# A helical minibinder against a Parageobacillus Arm domain protein

The target is an Arm DNA-binding domain-containing protein from Parageobacillus. The site is a largely helical surface in its C-terminal half, mixing aliphatic and aromatic side chains with several basic ones.

Target sequence: MAYFRKVKAKNKKGYTWSFTIDLGRDPETGKRKQITRRGFESKKDAENAAAQLLLEIEKGEYIQPKQITLKKFMIDWLENVAKQNVKPSTFAGYKGAVYKRIIPKFGHMKLEQIKPVMITKFIRSLMKDYLKNMLSIFTPF

The starting binder has 84 residues and meets the site with two helices: MSKILFILFEFFLDFTQLLEFLEDVDDDEEEEDEREEMFERIESKLSEILEDENPETQEEHVEELRRIIRRMRRRRRRRRRRRR

Computed backbone of the complex, before any changes:
């Protein structure tokens, strides 16, 4: 169910319209899940946007930007971007590394949770693993 | 997803492929030295990326990471052709 309100704004009218859609409770946190969008010039525009969003939710097509996991992002990137832009052999390697290395480590995490230090540490671990495999027979560490 | 994170993931993918390629062939002493130099340059750049808070400079450091592994890949491809 969507509800609409005026929000103070720096436009000619002094306000814009917003809507909020209540998605129910998150079973893991117990908190209400809501989507709010603002900046609509008319109530009609807000109503149309809310109706479209509700339809997307009912079809299961809506994905909140903050809720996207790295797994979902990387799979979408593989199929919709990389597949079209790299040679087939390169794509196969990317897919292998995504499924075998990235997803097991970070796939459950939301995009907003990932920081550069996590990725650089992961890159360093690749170098360590390579050296360990090459040197395990010849270096008595 | 920020630009720096995406570029780092792309680097990771390319680096993984390079390492798998290097695993298939026994290196001679010169090739071992070149790989060690590459790892040292990569480690240095990773440290610079973490220490640098300027987004523009961070992107430049990550692009340098990409150049490091592209150079190694070209160098190793040329050697495979000469061995044939």
């Amino acid at each position: 169910m969507a509800y609409f309100r005026k929000v103070k704004a720096k436009n000619k009218k002094g306000y814009t319209w917003s809507f909020t859609i209540d998605l129910g409770r998150d079973p893991e946190t117990g908190k209400r899940k809501q989507i709010t969008r603002r900046g609509f010039e008319s109530k009609k525009d807000a109503e149309n946007a809310a109706a479209q969003l509700l339809l997307e939710i009912e079809k299961g097509e809506y994905i909140q930007p903050k809720q996207i996991t790295l797994k979902k992002f990387m799979i979408d990137w593989l199929e919709n971007v990389a597949k079209q832009n790299v040679k087939p052999s390169t794509f196969a390697g990317y897919k292998g590394a995504v499924y075998k290395r990235i997803i097991p480590k970070f796939g459950h995490m939301k995009l907003e949770q990932i920081k550069p230090v996590m990725i650089t540490k992961f890159i360093r671990s690749l170098m360590k693993d390579y050296l360990k495999n090459m040197l395990s027979i010849f270096t008595p560490f | 997803m920020s630009k720096i994170l995406f570029i780092l993931f792309e680097f990771f993918l390319d680096f993984t492929q390079l390492l798998e390629f290097l695993e298939d062939v026994d290196d001679d002493e010169e090739e071992e030295d070149e790989r060690e130099e590459m790892f040292e340059r990569i480690e240095s750049k990773l440290s610079e990326i973490l220490e640098d808070e300027n987004p523009e400079t961070q992107e430049e450091h990550v692009e340098e990471l990409r150049r490091i592994i592209r150079r190694m890949r070209r160098r190793r491809r040329r050697r495979r052709r000469r061995r044939r």

All structures and binding outcomes here come from computation, and none has been measured. Each design is made from the best so far, the incumbent, and compared with it. Residues named below belong to the binder if numbered 50 or lower, and to the target if 70 or higher.

## The edges of the two helices

The first design is L50E, on the second helix, where the leucine lies against the target's P116, V117 and T120. If you make this mutation, predicted binding goes up. The glutamate gives up P116 but still touches V117 and T120, hydrogen-bonds to T120 and forms a salt bridge with R124. Those polar partners probably explain the gain, and L50E becomes the incumbent.

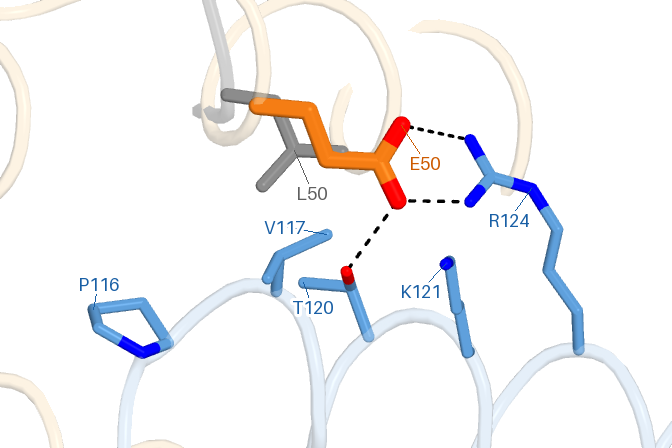
L50E beside the target's P116, V117, T120 and R124, with the old side chain gray, the new one orange and target residues blue. Only one of the repeated predictions is pictured each time, with dashes for its possible hydrogen bonds; a bond that most other predictions lack is treated as absent in the text.

F11Y+Q17N changes the first helix, where F11 rests on I123 and Q17 hydrogen-bonds to the backbone of S89 and T90. The model suggests this variant may well bind less tightly than the incumbent. Y11 keeps I123, while the shorter N17 loses the hydrogen bonds and settles against G93 and Y94. Either mutation could be responsible.

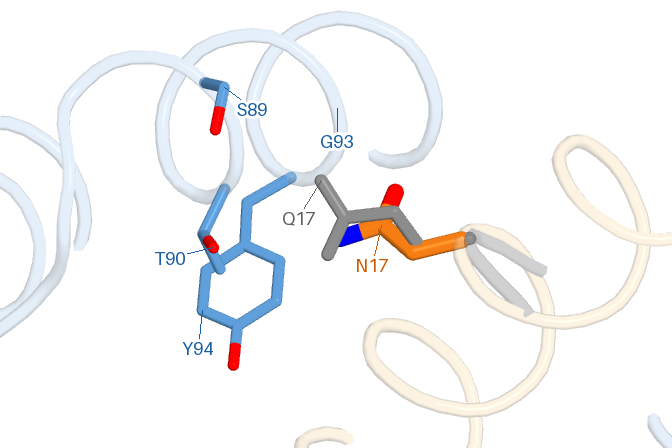
Q17N with the target's S89, T90, G93 and Y94.

E40A removes a second-helix carboxylate that has no lasting contact with the target. Set against the incumbent, the variant is predicted to bind about the same. The alanine finds no partner either, as expected for a position outside the interface, and is not kept.

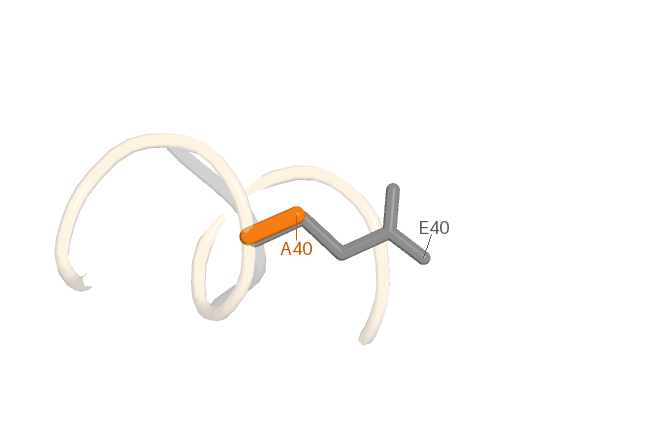
E40A, with no target residue near enough to draw.

In F9L+R35E, the phenylalanine starts out among L70, I102, F106, I114 and I119, and the arginine lies on Y130. Neither variant nor incumbent emerges as the better predicted binder. L9 retains only I119, and E35 hydrogen-bonds to Y130. The lost packing may be cheap, or offset by the new bond; the incumbent stays.

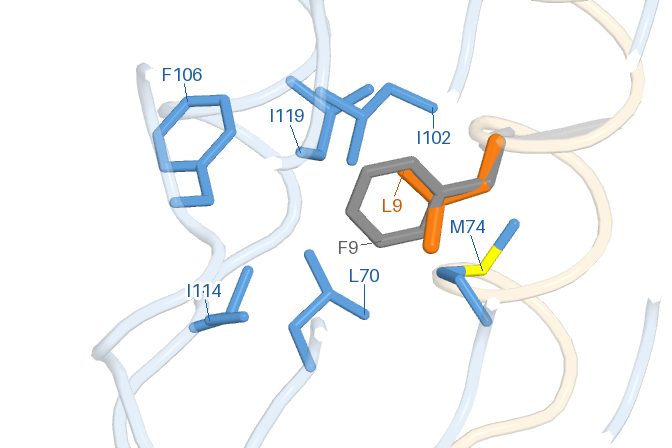
F9L among the target's L70, I102, F106, I114 and I119.

S47D replaces a serine that hydrogen-bonds to R124. With it, the modelled binder appears to hold the target about as tightly. D47 makes a salt bridge to R124, while E43 shifts its packing from that arginine to M127. With E43 and E50 already nearby, another acid may add little, and S47 remains.

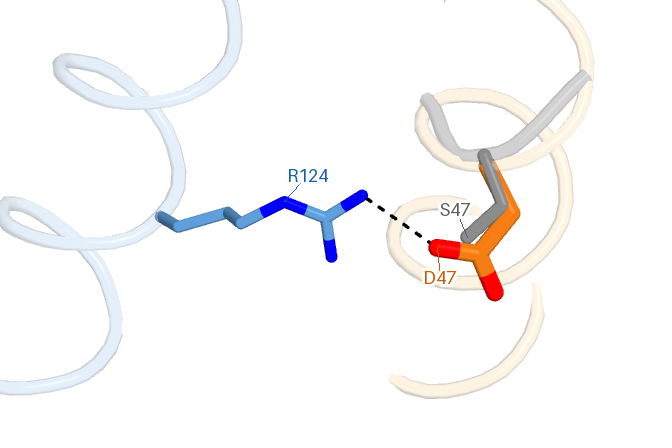
S47D beside the target's R124.

## The central hydrophobic face and its flanks

T16V+Q17L alters neighbours on the first helix: T16 touches A97, and Q17 makes its backbone hydrogen bonds to S89 and T90. Make both mutations and computed binding rises. V16 reaches R101 and L126 as well as A97, and L17 lies on G93 and Y94. N17 made those same contacts in a weaker design, so nonpolar character at one or both positions may be what counts. The pair is carried forward together.

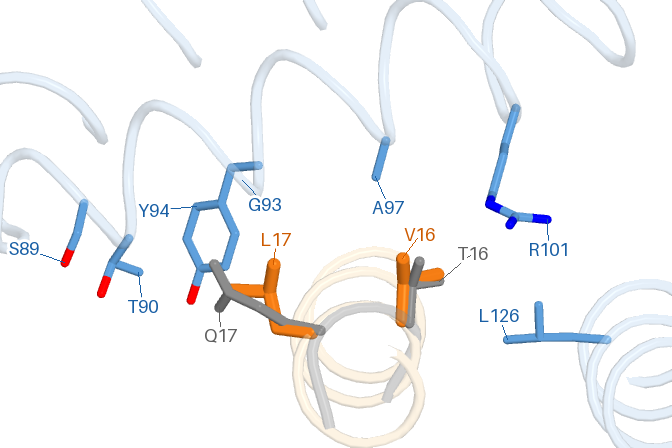
T16V+Q17L with the target's T90, G93, Y94, A97, R101 and L126.

Next is F12M+E23A. F12 sits among R101, I102, F122, I123 and L126, and E23 touches Y130. This variant may well be a weaker binder than the incumbent, according to the prediction. M12 picks up I119 but loses R101 and L126, and A23 only grazes Y130. A flexible methionine plausibly fills the ring's space less well, though E23A may share the cost.

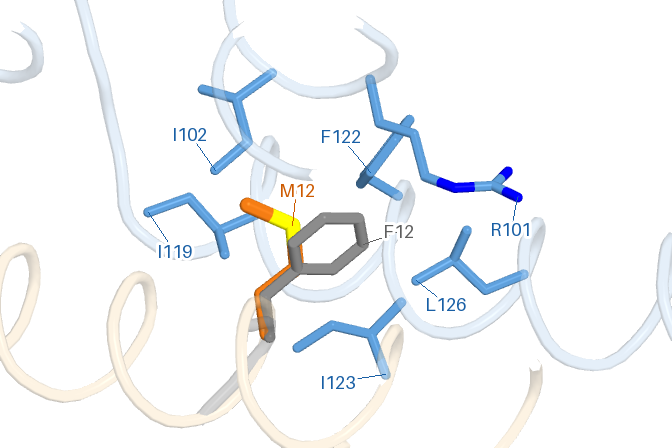
F12M with the target's R101, I102, I119, F122, I123 and L126.

F9W enlarges the ring that contacts L70, I102, F106 and I119. Variant and incumbent come out about level in predicted binding. The tryptophan adds M74 and F122, while the binder's M1 loses L111. Together with the leucine design, this suggests a pocket tolerant of different hydrophobic sizes. F9 stays.

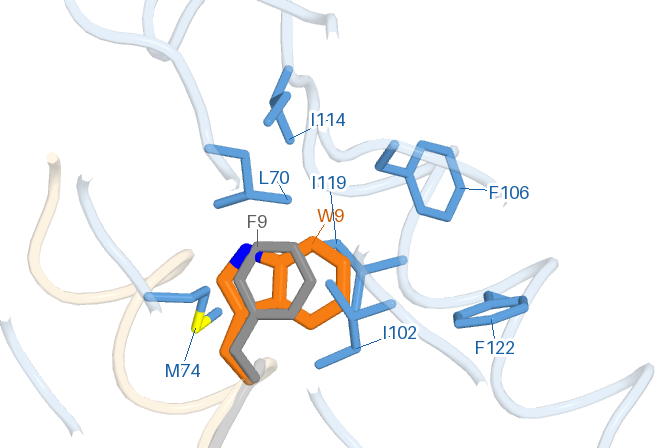
F9W with the target's L70, M74, I102, F106, I119 and F122.

R35T shortens the second-helix side chain lying on Y130. Of the two designs, neither is predicted to be the better binder. T35 still touches Y130, and E32 and E36 reach M134, but contacts with I123, L126 and R124 slip elsewhere. Position 35 seems undemanding, and the incumbent holds.

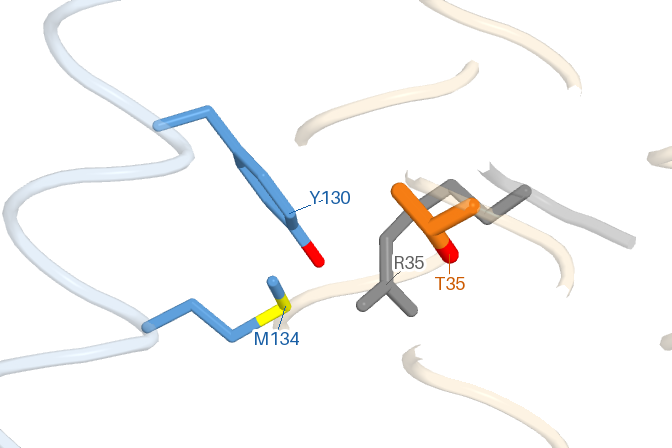
R35T with the target's Y130 and M134.

F15L+E50L changes a ring that spans I123, L126 and M127, along with the glutamate bonded to T120 and R124. With these mutations, the binder appears to bind less tightly in the model. L15 loses I123, and L50 regains P116 at the expense of both polar bonds. Undoing the earlier gain at position 50 could account for this, so the cost of F15L itself is unknown.

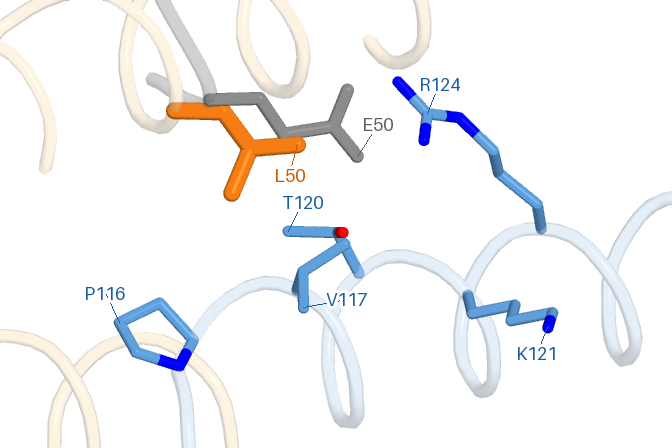
E50L with the target's P116, V117, T120 and R124.

## The N-terminal turns and the Y130 flank

In L5R+L19F, the first leucine covers I114, K115, P116 and I119, and the second touches L126 and Y130. Introduce both and predicted binding falls sharply. R5 hydrogen-bonds to the backbone of L111 and I114, F19 keeps only Y130, and F15 and V16 lose I123 and L126 respectively. A positive charge near K115 may be unwelcome, or the bulkier F19 may disturb the central packing.

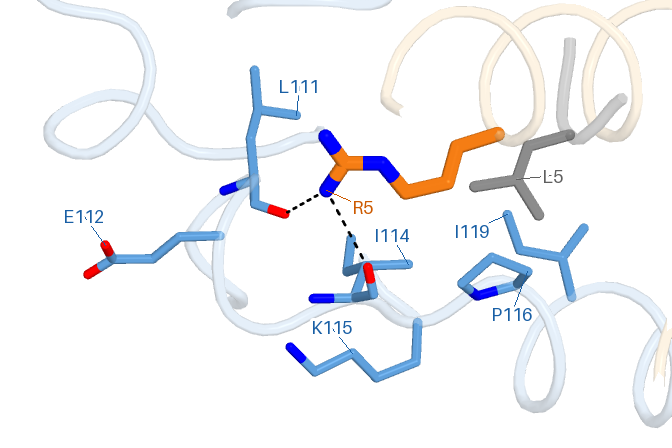
L5R with the target's L111, I114, K115, P116 and I119.

F6Q+D14N replaces a ring set against F73 and W77, and an aspartate hydrogen-bonded to Y94. On the prediction, this variant may well bind far less tightly than the incumbent. N14 preserves the bond to Y94, whereas Q6 makes no stable contact, and L5 and F9 shed some of theirs. Lost aromatic packing is the likelier cause, although removing the charge at position 14 could contribute.

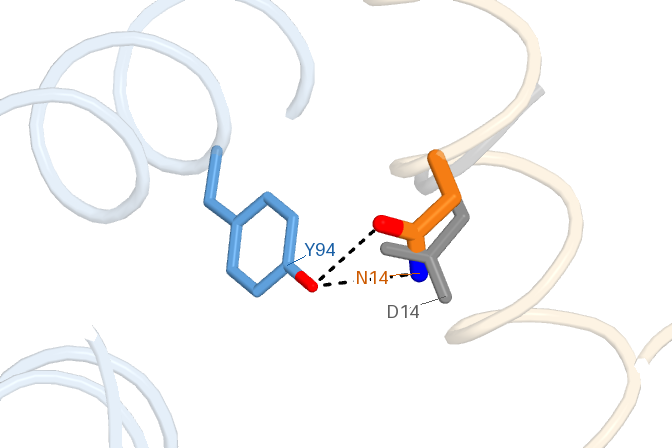
D14N beside the target's Y94.

F6Y+E43P changes the same ring, plus a glutamate salt-bridged to R124. Against the incumbent, the variant is computed to bind far more weakly. Y6 keeps F73 and W77 and adds a hydrogen bond to W77. P43 hydrogen-bonds to R124 through its backbone, but the salt bridge is gone. Proline also strains a helix, making it my first suspect, though the tyrosine is not tested alone.

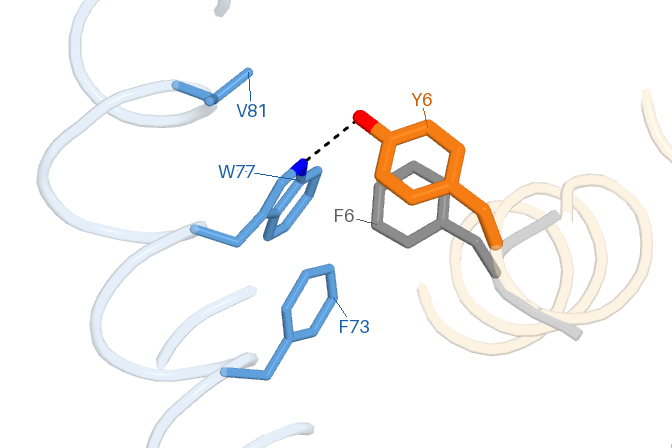
F6Y with the target's F73, W77 and V81, the old binder laid onto the new pose.

L8A trims a leucine that lies across P116, I119 and T120. Of the two, the incumbent is by far the better predicted binder. A8 reaches only I119, while L5 loses K115 and P116, and F9 loses F106. This single mutation suggests that L8 helps seat the whole start of the helix.

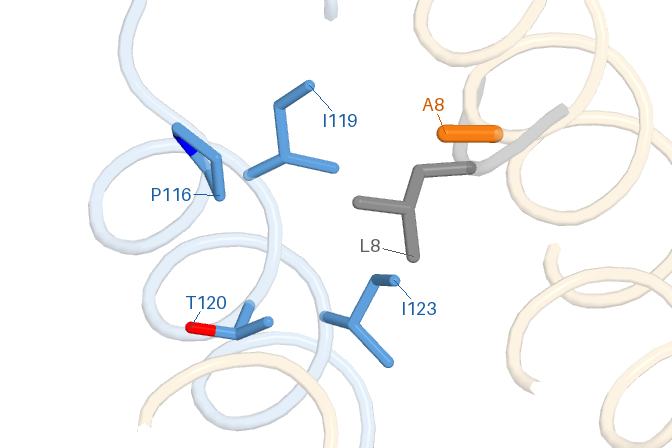
L8A with the target's P116, I119, T120 and I123.

L5S+L22M replaces the leucine over I114, K115, P116 and I119, and another that just brushes Y130. With this pair, the binder appears to bind more tightly in the model. S5 and M22 scarcely touch the target, but the binder's M1 gains L70 and its I4 gains P116. A small residue at position 5 may let the N-terminus settle closer, though the new side chains' contacts explain little and neither is isolated. This becomes the incumbent.

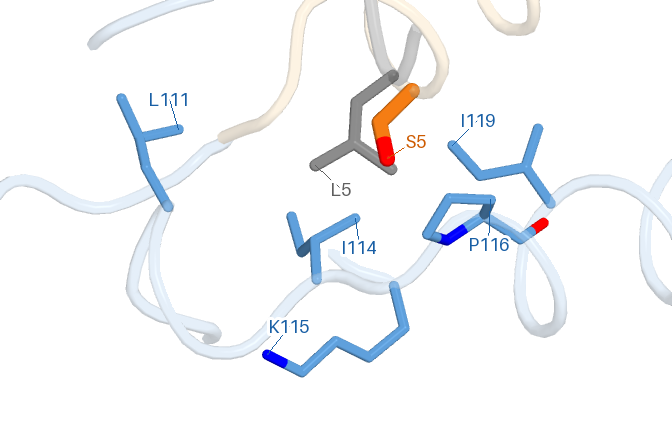
L5S with the target's L111, I114, K115, P116 and I119.

L8Y puts an aromatic ring in place of the leucine on P116, I119 and T120. If you make it, predicted binding goes down. Y8 touches only I119; S5 gains a hydrogen bond to the I114 backbone and F6 reaches M74, but M1 and I4 lose their recent gains. Since alanine also fares worse, leucine's size and shape seem to suit this spot.

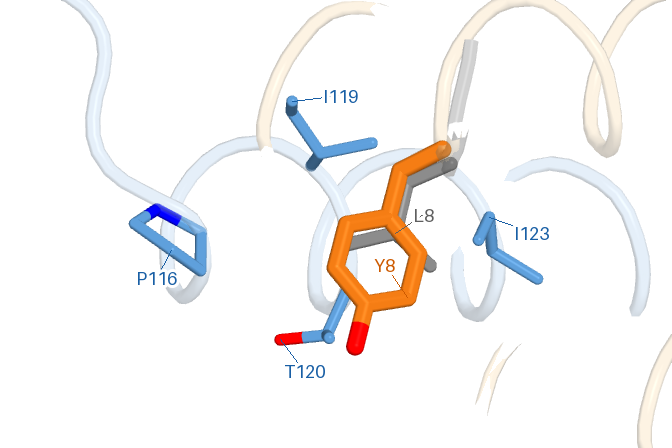
L8Y with the target's P116, I119, T120 and I123.

D14Y+F39N replaces the aspartate bonded to Y94 and a second-helix ring lying on M127, Y130 and L131. The prediction is that this variant may well bind far less tightly than the incumbent. It cannot be placed reliably on the target, so new contacts cannot be read. Crowding at Y94 and the loss of a hydrophobic anchor are both plausible.

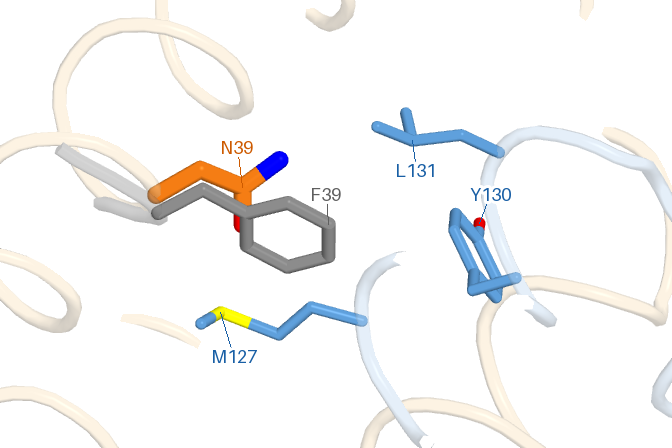
F39N with the target's M127, Y130 and L131, the variant laid onto the earlier design's pose.

## The assembled interface

The best design carries L5S+T16V+Q17L+L22M+L50E. It is predicted to bind far better than the start, with a confidently modelled interface.

Final sequence: MSKISFILFEFFLDFVLLLEFMEDVDDDEEEEDEREEMFERIESKLSEIEEDENPETQEEHVEELRRIIRRMRRRRRRRRRRRR

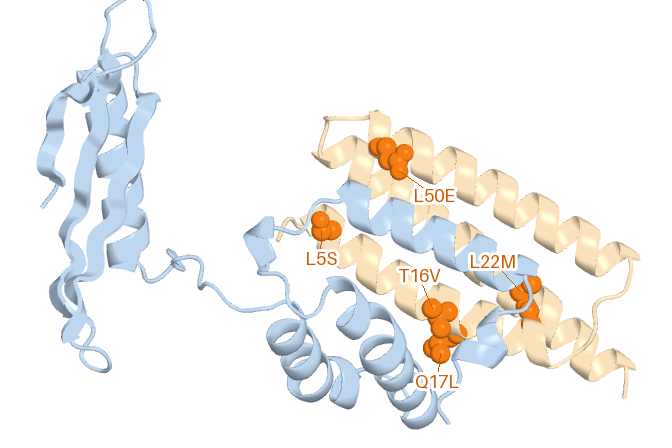
The final complex, with the target pale blue, the binder pale orange and side chains that differ from the start as orange spheres.

The predictions favor a continuous hydrophobic face on the binder's first helix. The clearest requirement is leucine at position 8, against the target's P116, I119 and T120. F6, F12 and F15 are worth keeping, as are L19 and the second helix's F39, though each was changed only alongside another residue. L13 is well packed but untested. The nonpolar pair V16 and L17 is favored, as is S5 together with M22. Position 9 accepts varied hydrophobic residues, and positions 35 and 40 seem permissive.

At the polar edges, the predictions favor glutamate at position 50 for T120 and R124, with E43 and the D14 bond to Y94 retained; another acid at 47 brings no clear gain. They argue against alanine or tyrosine at position 8 and, on paired evidence, against arginine at 5, proline within the second helix, and polar amides in place of the rings at 6 and 39.